# Nanobody design against a bacterial MaoC-like domain-containing protein

Target, a bacterial MaoC-like domain-containing protein: MARLLNESEMQQHIQNMEAGDRFITKSRVITKTDLELYAISTGDTHPMFLSEEQARDAGWKTQLVPGLLTFSIAVGLLIQSGFISDVKAFLGTDKVKFNSPVYPYDTIRVETEVLSKKQTKSGDWICSYKWIVRNQNDVAVAEGENT

Starting nanobody, numbered sequentially along the chain: QVQLVESGGGLVQAGGSLRLSCAVSGRTSSDYFIGWFRQAPGKEREFVATILWAGGTTLYADSVKGRFTISRDTAKNMVFLQMNSLKIEDTALYYCAVGDVGVLLNRPKPSDINYWGQGTQVTVSS

The two are predicted to dock like this:
């Protein structure tokens, strides 16, 4: 049984990817606990992330999920799904946009499309892909390109 | 346990159209795709089209792009494959299939599929 999973995992290796390949992760609920852990671990303790009252006073529905937390969770989904599980280094990100607010208990997933694959002189592969984070209503809440 | 029942296959002349249906029953996760594969005699099952359960994103094999359309009726838990401009090489046993996301959706392999239907025969004659 374990060896059958190895073939599926190999399908998701960066070496097996081609430009135009599409990959979609499972969905994940973002919780208030996620926000609290983010704030503690990063020091990004802005009251709009932690206080419902202060977020509402600023015009939001409730506490706002930080855009960088949404991005970080998206990378986690890509890792857990196997899309980037054999990556040696994360080289960069470009064109990151946070298009819509994200709130606790929204459900997100990541959709990707491979843009290019190049081999370095050392024999390593460099893959670029675009990504879109969608919520439970299929709204694109964040997007960008990673390398 | 998921059960898939295909219907709509038959004999059709080249250039004609058919519409395949797949009734889906049983429990499925919210993170799955439904698709169609086909198998011609003596060949391996090959990907035809897929639709993501959430959001309705559709993806097609190059050989059918522009001719086939996958759609779904969420109220009836049904998936459809509209096949237009049929060619003799489209002759095959067509399978409805369900798999979990987390695979390459534009070229899923048969090993990525959790549940298969029994298949419906499509025969295209000259």
């Amino acid at each position: 049984m374990a060896r059958l999973l190895n073939e599926s995992e190999m399908q998701q290796h960066i070496q097996n990817m081609e430009a135009g390949d599409r990959f979609i992760t499972k969905s994940r609920v973002i919780t208030k606990t996620d926000l609290e852990l983010y704030a503690i671990s990063t020091g990004d303790t802005h009251p709009m992330f932690l206080s419902e009252e202060q977020a509402r006073d600023a015009g939001w529905k409730t506490q706002l999920v930080p855009g960088l937390l949404t991005f970080s969770i998206a990378v986690g989904l890509l890792i857990q799904s196997g899309f980037i599980s054999d990556v040696k280094a994360f080289l960069g990100t470009d064109k990151v946009k946070f298009n819509s607010p994200v709130y606790p208990y929204d459900t997100i997933r990541v959709e990707t499309e491979v843009l290019s694959k190049k081999q370095t002189k050392s024999g390593d592969w460099i893959c670029s892909y675009k990504w879109i984070v969608r919520n439970q209503n299929d709204v694109a809440v964040a997007e960008g390109e990673n390398t | 346990q998921v059960q898939l029942v295909e219907s709509g296959g038959g004999l059709v002349q080249a250039g004609g159209s058919l519409r395949l249906s797949c009734a889906v029953s049983g429990r499925t996760s919210s993170d799955y795709f439904i698709g169609w594969f086909r198998q011609a005699p003596g060949k391996e099952r090959e990907f035809v089209a897929t639709i993501l359960w959430a959001g309705g994103t559709t993806l097609y094999a190059d050989s059918v792009k522009g001719r086939f359309t996958i759609s779904r009726d969420t109220a009836k838990n049904m998936v459809f494959l509209q096949m237009n401009s049929l060619k003799i090489e489209d002759t095959a046993l067509y399978y409805c299939a369900v798999g979990d996301v987390g695979v390459l959706l534009n070229r899923p392999k048969p090993s990525d599929i959790n549940y298969w239907g029994q298949g419906t025969q499509v025969t295209v004659s000259s």

All structures and binding changes came from computational predictions, and none was measured.

## Round 1: G102Y

G102Y weakened predicted binding to the target. Neither the starting nanobody nor this CDR3 variant could be placed reliably, so no contacts explain the drop. The starting design remained the current lead.

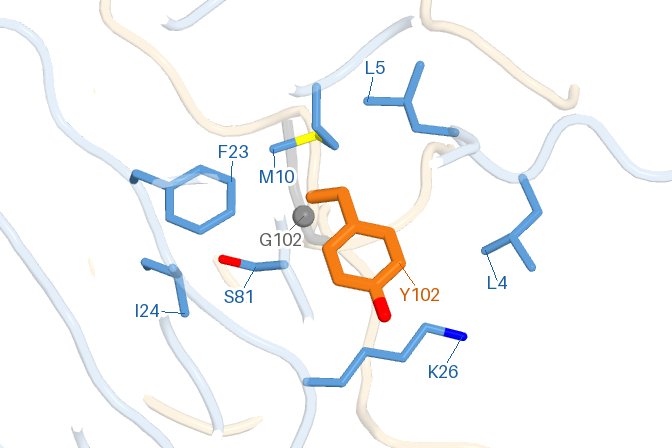
G102Y near target F23, I24, K26 and S81, with the old side chain gray, the new one orange and target residues blue. These views use one predicted model apiece and draw its polar contacts as dashes; the text counts only contacts that most of the models share.

## Round 2: N106G

The N106G variant was set against the current lead, and its predicted binding was inferior. The mutation removed a polar CDR3 side chain, but both binding modes were too uncertain to show why that mattered. N106 stayed.

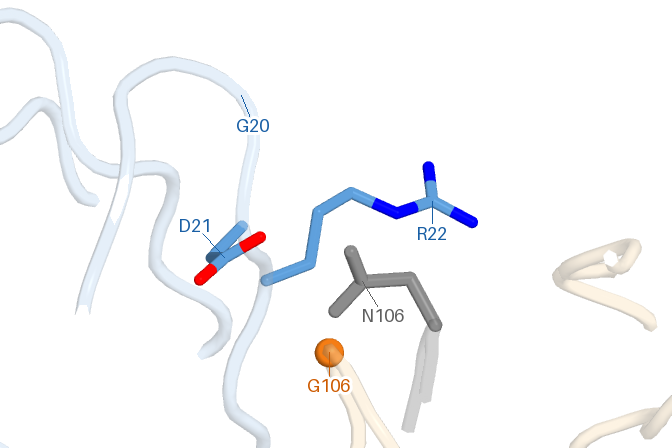
N106G beside target G20, D21 and R22.

## Round 3: V101L and L104Y

With V101L and L104Y applied together, binding was expected to strengthen. A defined pose emerged, with CDR3's L101 against target I24 and K26, and Y104 against target D21, F23 and F83. The larger side chains plausibly buried more nonpolar surface, though neither can be credited alone. Both were carried forward.

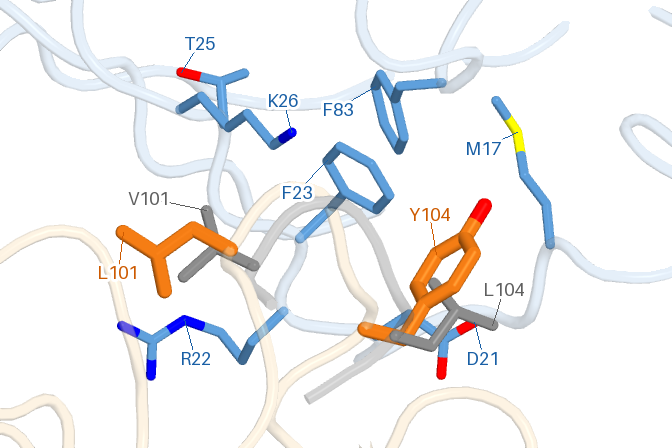
V101L and L104Y with target D21, F23, K26 and F83.

## Round 4: Y104M

Predicted affinity after Y104M was greatly reduced. Without the tyrosine resting on target D21, F23 and F83, the nanobody no longer docked convincingly. This suggests that the two phenylalanines suit a flat aromatic partner better than a flexible aliphatic one. Y104 was retained.

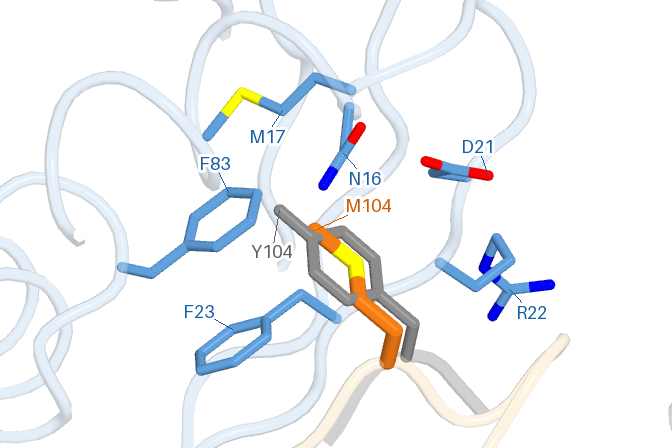
Y104M near target D21, F23 and F83.

## Round 5: G102N

Judged against the current lead, G102N improved modelled binding. Asparagine kept glycine's backbone-to-backbone hydrogen bond with target I24, added packing against target T25, K26 and S81, and hydrogen-bonded to the K26 backbone. Binder L52 and L101 also gained contact with target I24 and T25, respectively. A small amide seems well suited to this polar spot, and the variant became the current lead.

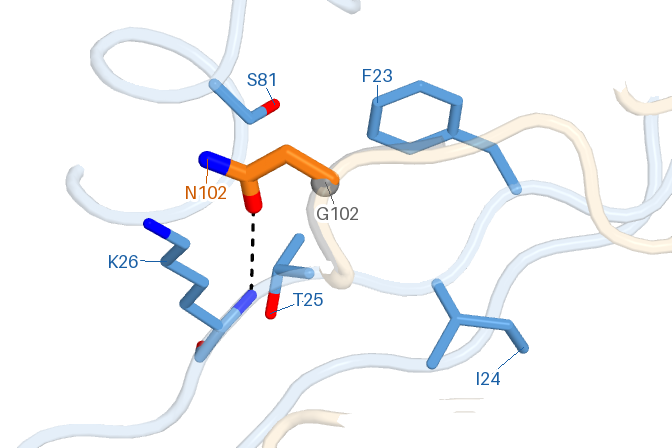
G102N with target I24, T25, K26 and S81.

## Round 6: G55L

G55L strongly destabilized the predicted complex. In CDR2, the glycine backbone had hydrogen-bonded to target D138. Leucine lay against target R109 and D138 without that bond, while binder L52 and L59 lost their contacts with target I24 and R22. The added bulk may have displaced the loop. G55 stayed.

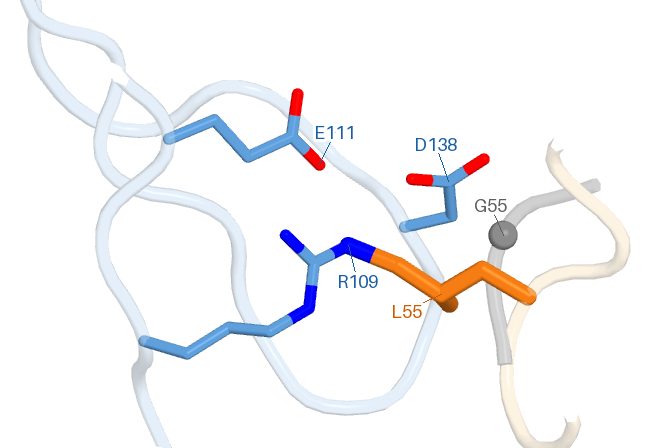
G55L beside target R109, E111 and D138.

## Round 7: D31L

D31L sharply weakened predicted binding. This CDR1 aspartate had touched target K26 and S27, hydrogen-bonding to both the backbone and side chain of the serine. A leucine side chain cannot form such bonds, which may explain why the variant had no dependable placement. It was dropped.

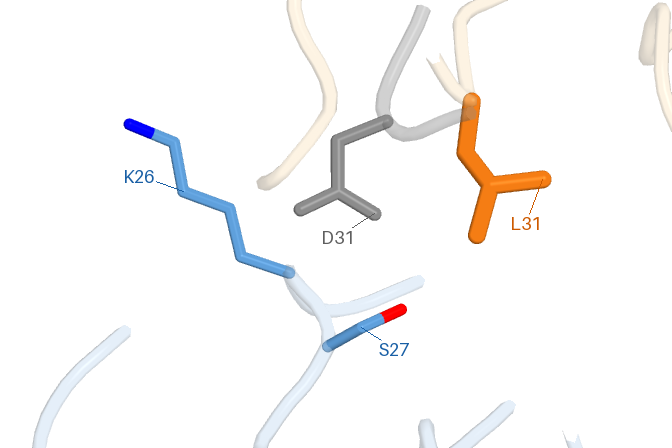
D31L next to target K26 and S27.

## Round 8: G56H

Compared with the current lead, the G56H variant showed superior predicted binding. Glycine had made no consistent contact, whereas histidine packed against target D138 and hydrogen-bonded to it through both backbone and side chain. The imidazole can donate a hydrogen bond, making it a natural partner for a carboxylate.

Elsewhere, the binder's A54 backbone gained a hydrogen bond to target R109, T57 gained one to target E111, and D100 met target K26, suggesting a better-seated nanobody. G56H joined the current lead.

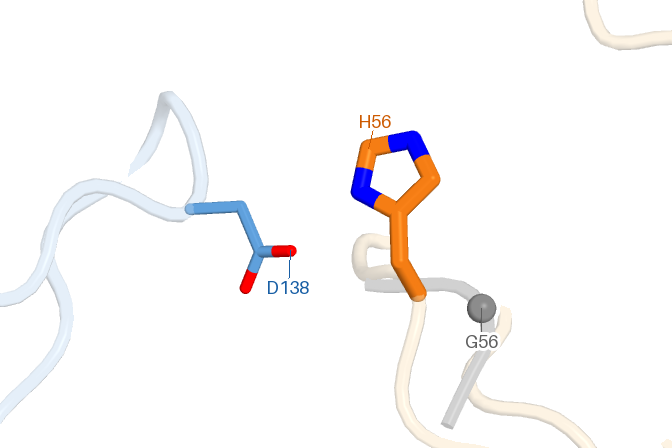
G56H beside target D138.

## Round 9: T57N

When T57N was applied, binding was expected to weaken considerably. Asparagine preserved the hydrogen bond to target E111 but lost threonine's packing against target I24, and binder A54 lost its bond to target R109. Threonine's pairing of a hydroxyl with a methyl group probably served both polar and nonpolar neighbours. T57 was kept.

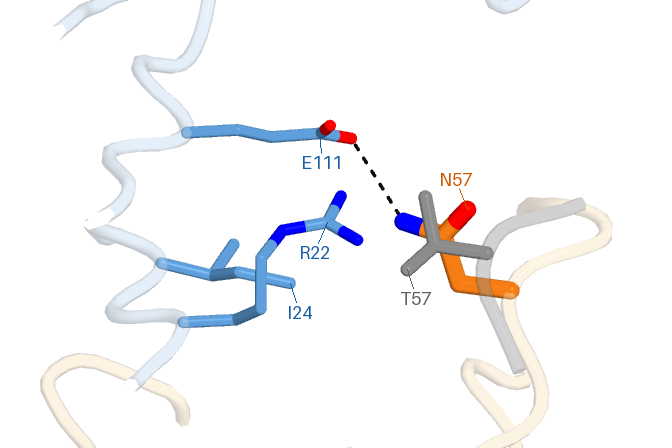
T57N with target R22, I24 and E111.

## Round 10: N102Y and Y104R

Computed affinity after N102Y and Y104R fell steeply, and no reliable pose remained. The pair removed both the amide bonded to the target K26 backbone and the ring against target F23 and F83. Either loss could have been responsible, and neither mutation was kept.

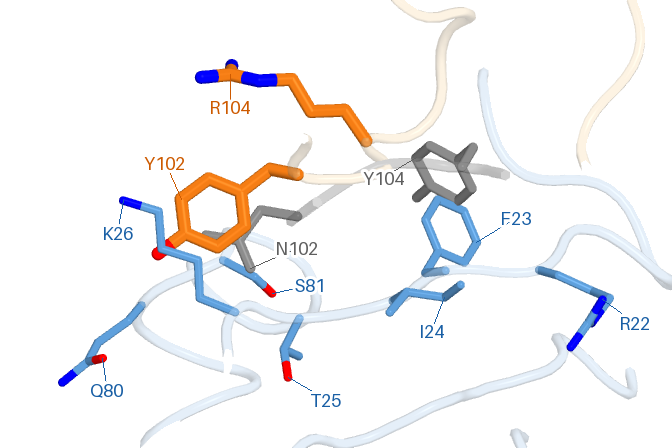
N102Y and Y104R near target F23, I24, K26 and S81.

## Round 11: I34M and R107K

Relative to the current lead, I34M with R107K conferred about the same predicted binding. Binder position 34 made no stable target contact with either side chain. At 107, lysine reproduced arginine's packing and salt bridge with target D21 and its hydrogen bond to the target N16 backbone, so either cation appeared workable. Binder D31 gained packing against target S27, while A54 and D100 lost their contacts with target R109 and K26. The current lead was unchanged.

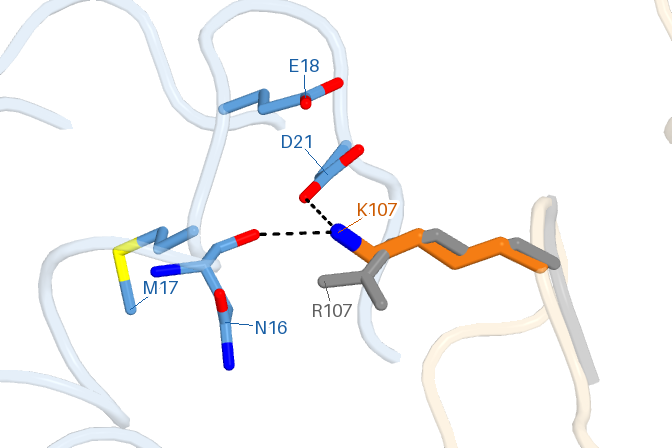
R107K with target N16, M17, E18 and D21.

## Round 12: D100V

D100V left the predicted stability of the complex essentially unchanged. Both CDR3 side chains leaned on target K26, suggesting that the negative charge added little despite the nearby lysine. The current lead kept D100.

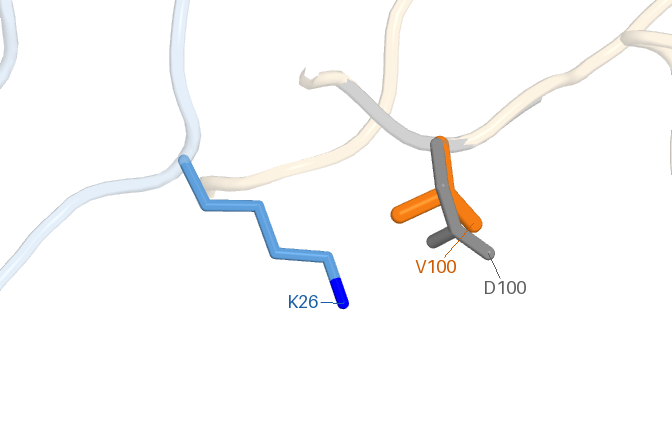
D100V next to target K26.

## Round 13: V103L

V103L greatly weakened modelled binding. The CDR3 valine had shared a backbone hydrogen bond with target I24, and with leucine the pose became uncertain. That contact alone does not explain the loss, though beta-branched valine may better support an extended backbone. V103 stayed.

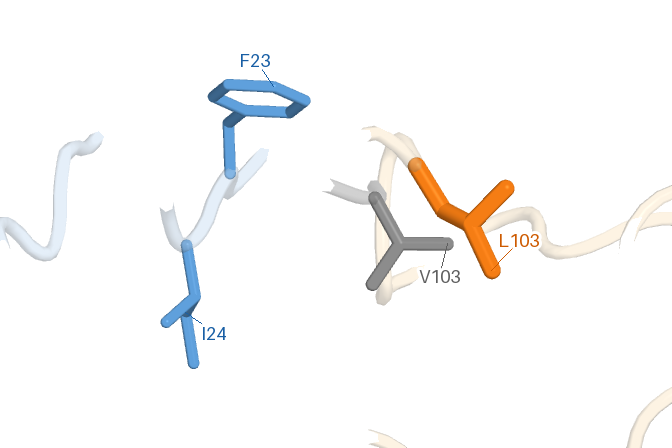
V103L beside target F23 and I24.

## Round 14: N106Y

Set against the current lead, the N106Y variant was far inferior in predicted binding. Asparagine had nestled against target D21 and R22, hydrogen-bonding to the former and to the backbone of the latter. The variant could not be placed with confidence, perhaps because a large ring could not reproduce this close polar fit. It was discarded.

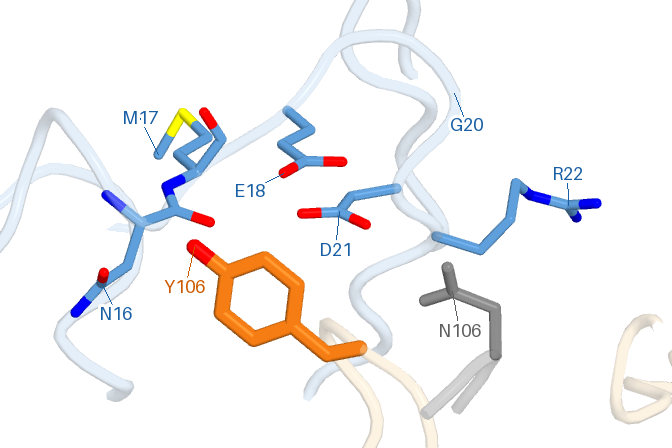
N106Y laid onto the earlier design's pose, near target G20, D21 and R22.

## Round 15: L59N and N102L

With L59N and N102L applied, binding was expected to weaken sharply. L59 had rested on target R22, and the N102 amide had bonded to the target K26 backbone. Swapping polar and nonpolar character at both sites left no trustworthy pose, and the two effects could not be separated. Neither was carried forward.

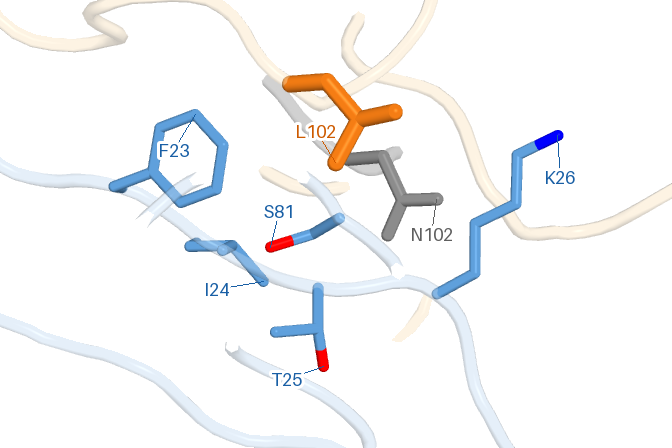
N102L with target I24, T25, K26 and S81.

## Round 16: G55N

G55N destabilized the modelled complex. In the current lead, glycine only grazed target R109 and D138. Asparagine packed against D138 and hydrogen-bonded to it, but binder H56 lost both its hydrogen bonds to that residue, and A54 lost its bond to target R109. The new side chain apparently competed with its neighbour, and G55 was retained.

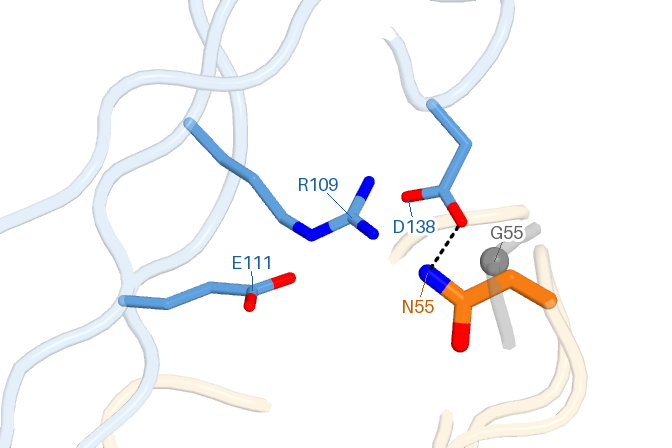
G55N beside target R109, E111 and D138.

## What this target wants from a binder

The best design came from round 8 and carried G56H, V101L, G102N and L104Y. Its predicted binding was far better than that of the starting nanobody, with moderate confidence in the interface.

Final sequence: QVQLVESGGGLVQAGGSLRLSCAVSGRTSSDYFIGWFRQAPGKEREFVATILWAGHTTLYADSVKGRFTISRDTAKNMVFLQMNSLKIEDTALYYCAVGDLNVYLNRPKPSDINYWGQGTQVTVSS

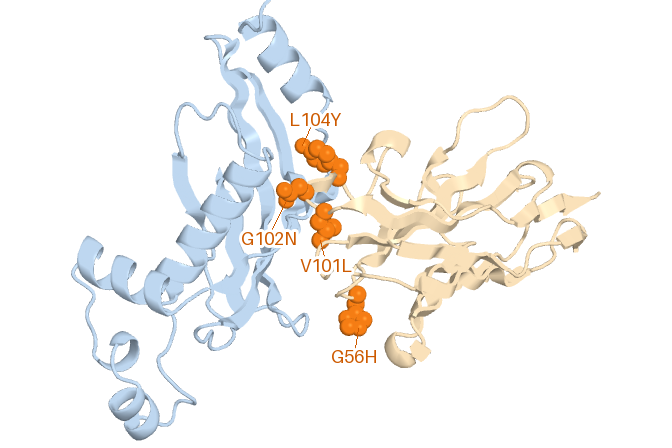
The final complex, with the target pale blue, the binder pale orange and side chains that differ from the start as orange spheres.

The predictions favor a CDR3 whose backbone pairs with the target strand at R22 and I24 through binder positions 102, 103 and 105. Along it, they favor asparagine at 102 and 106 for hydrogen bonding, valine at 103, and an aromatic tyrosine at 104 against target F23 and F83. Binder L101 and L105 cover target I24, and arginine or lysine at 107 meets target D21. Position 100 tolerated the loss of its charge.

In the other loops, the models favor D31 bonding to target S27, H56 bonding to target D138, and T57 spanning target I24 and E111, supported by packing from binder L52 and L59. They argue against adding a side chain at 55, putting large hydrophobic groups in place of the hydrogen-bonding residues at 31, 106 and probably 102, removing the ring at 104, or assuming that modest swaps at 57 and 103 are harmless.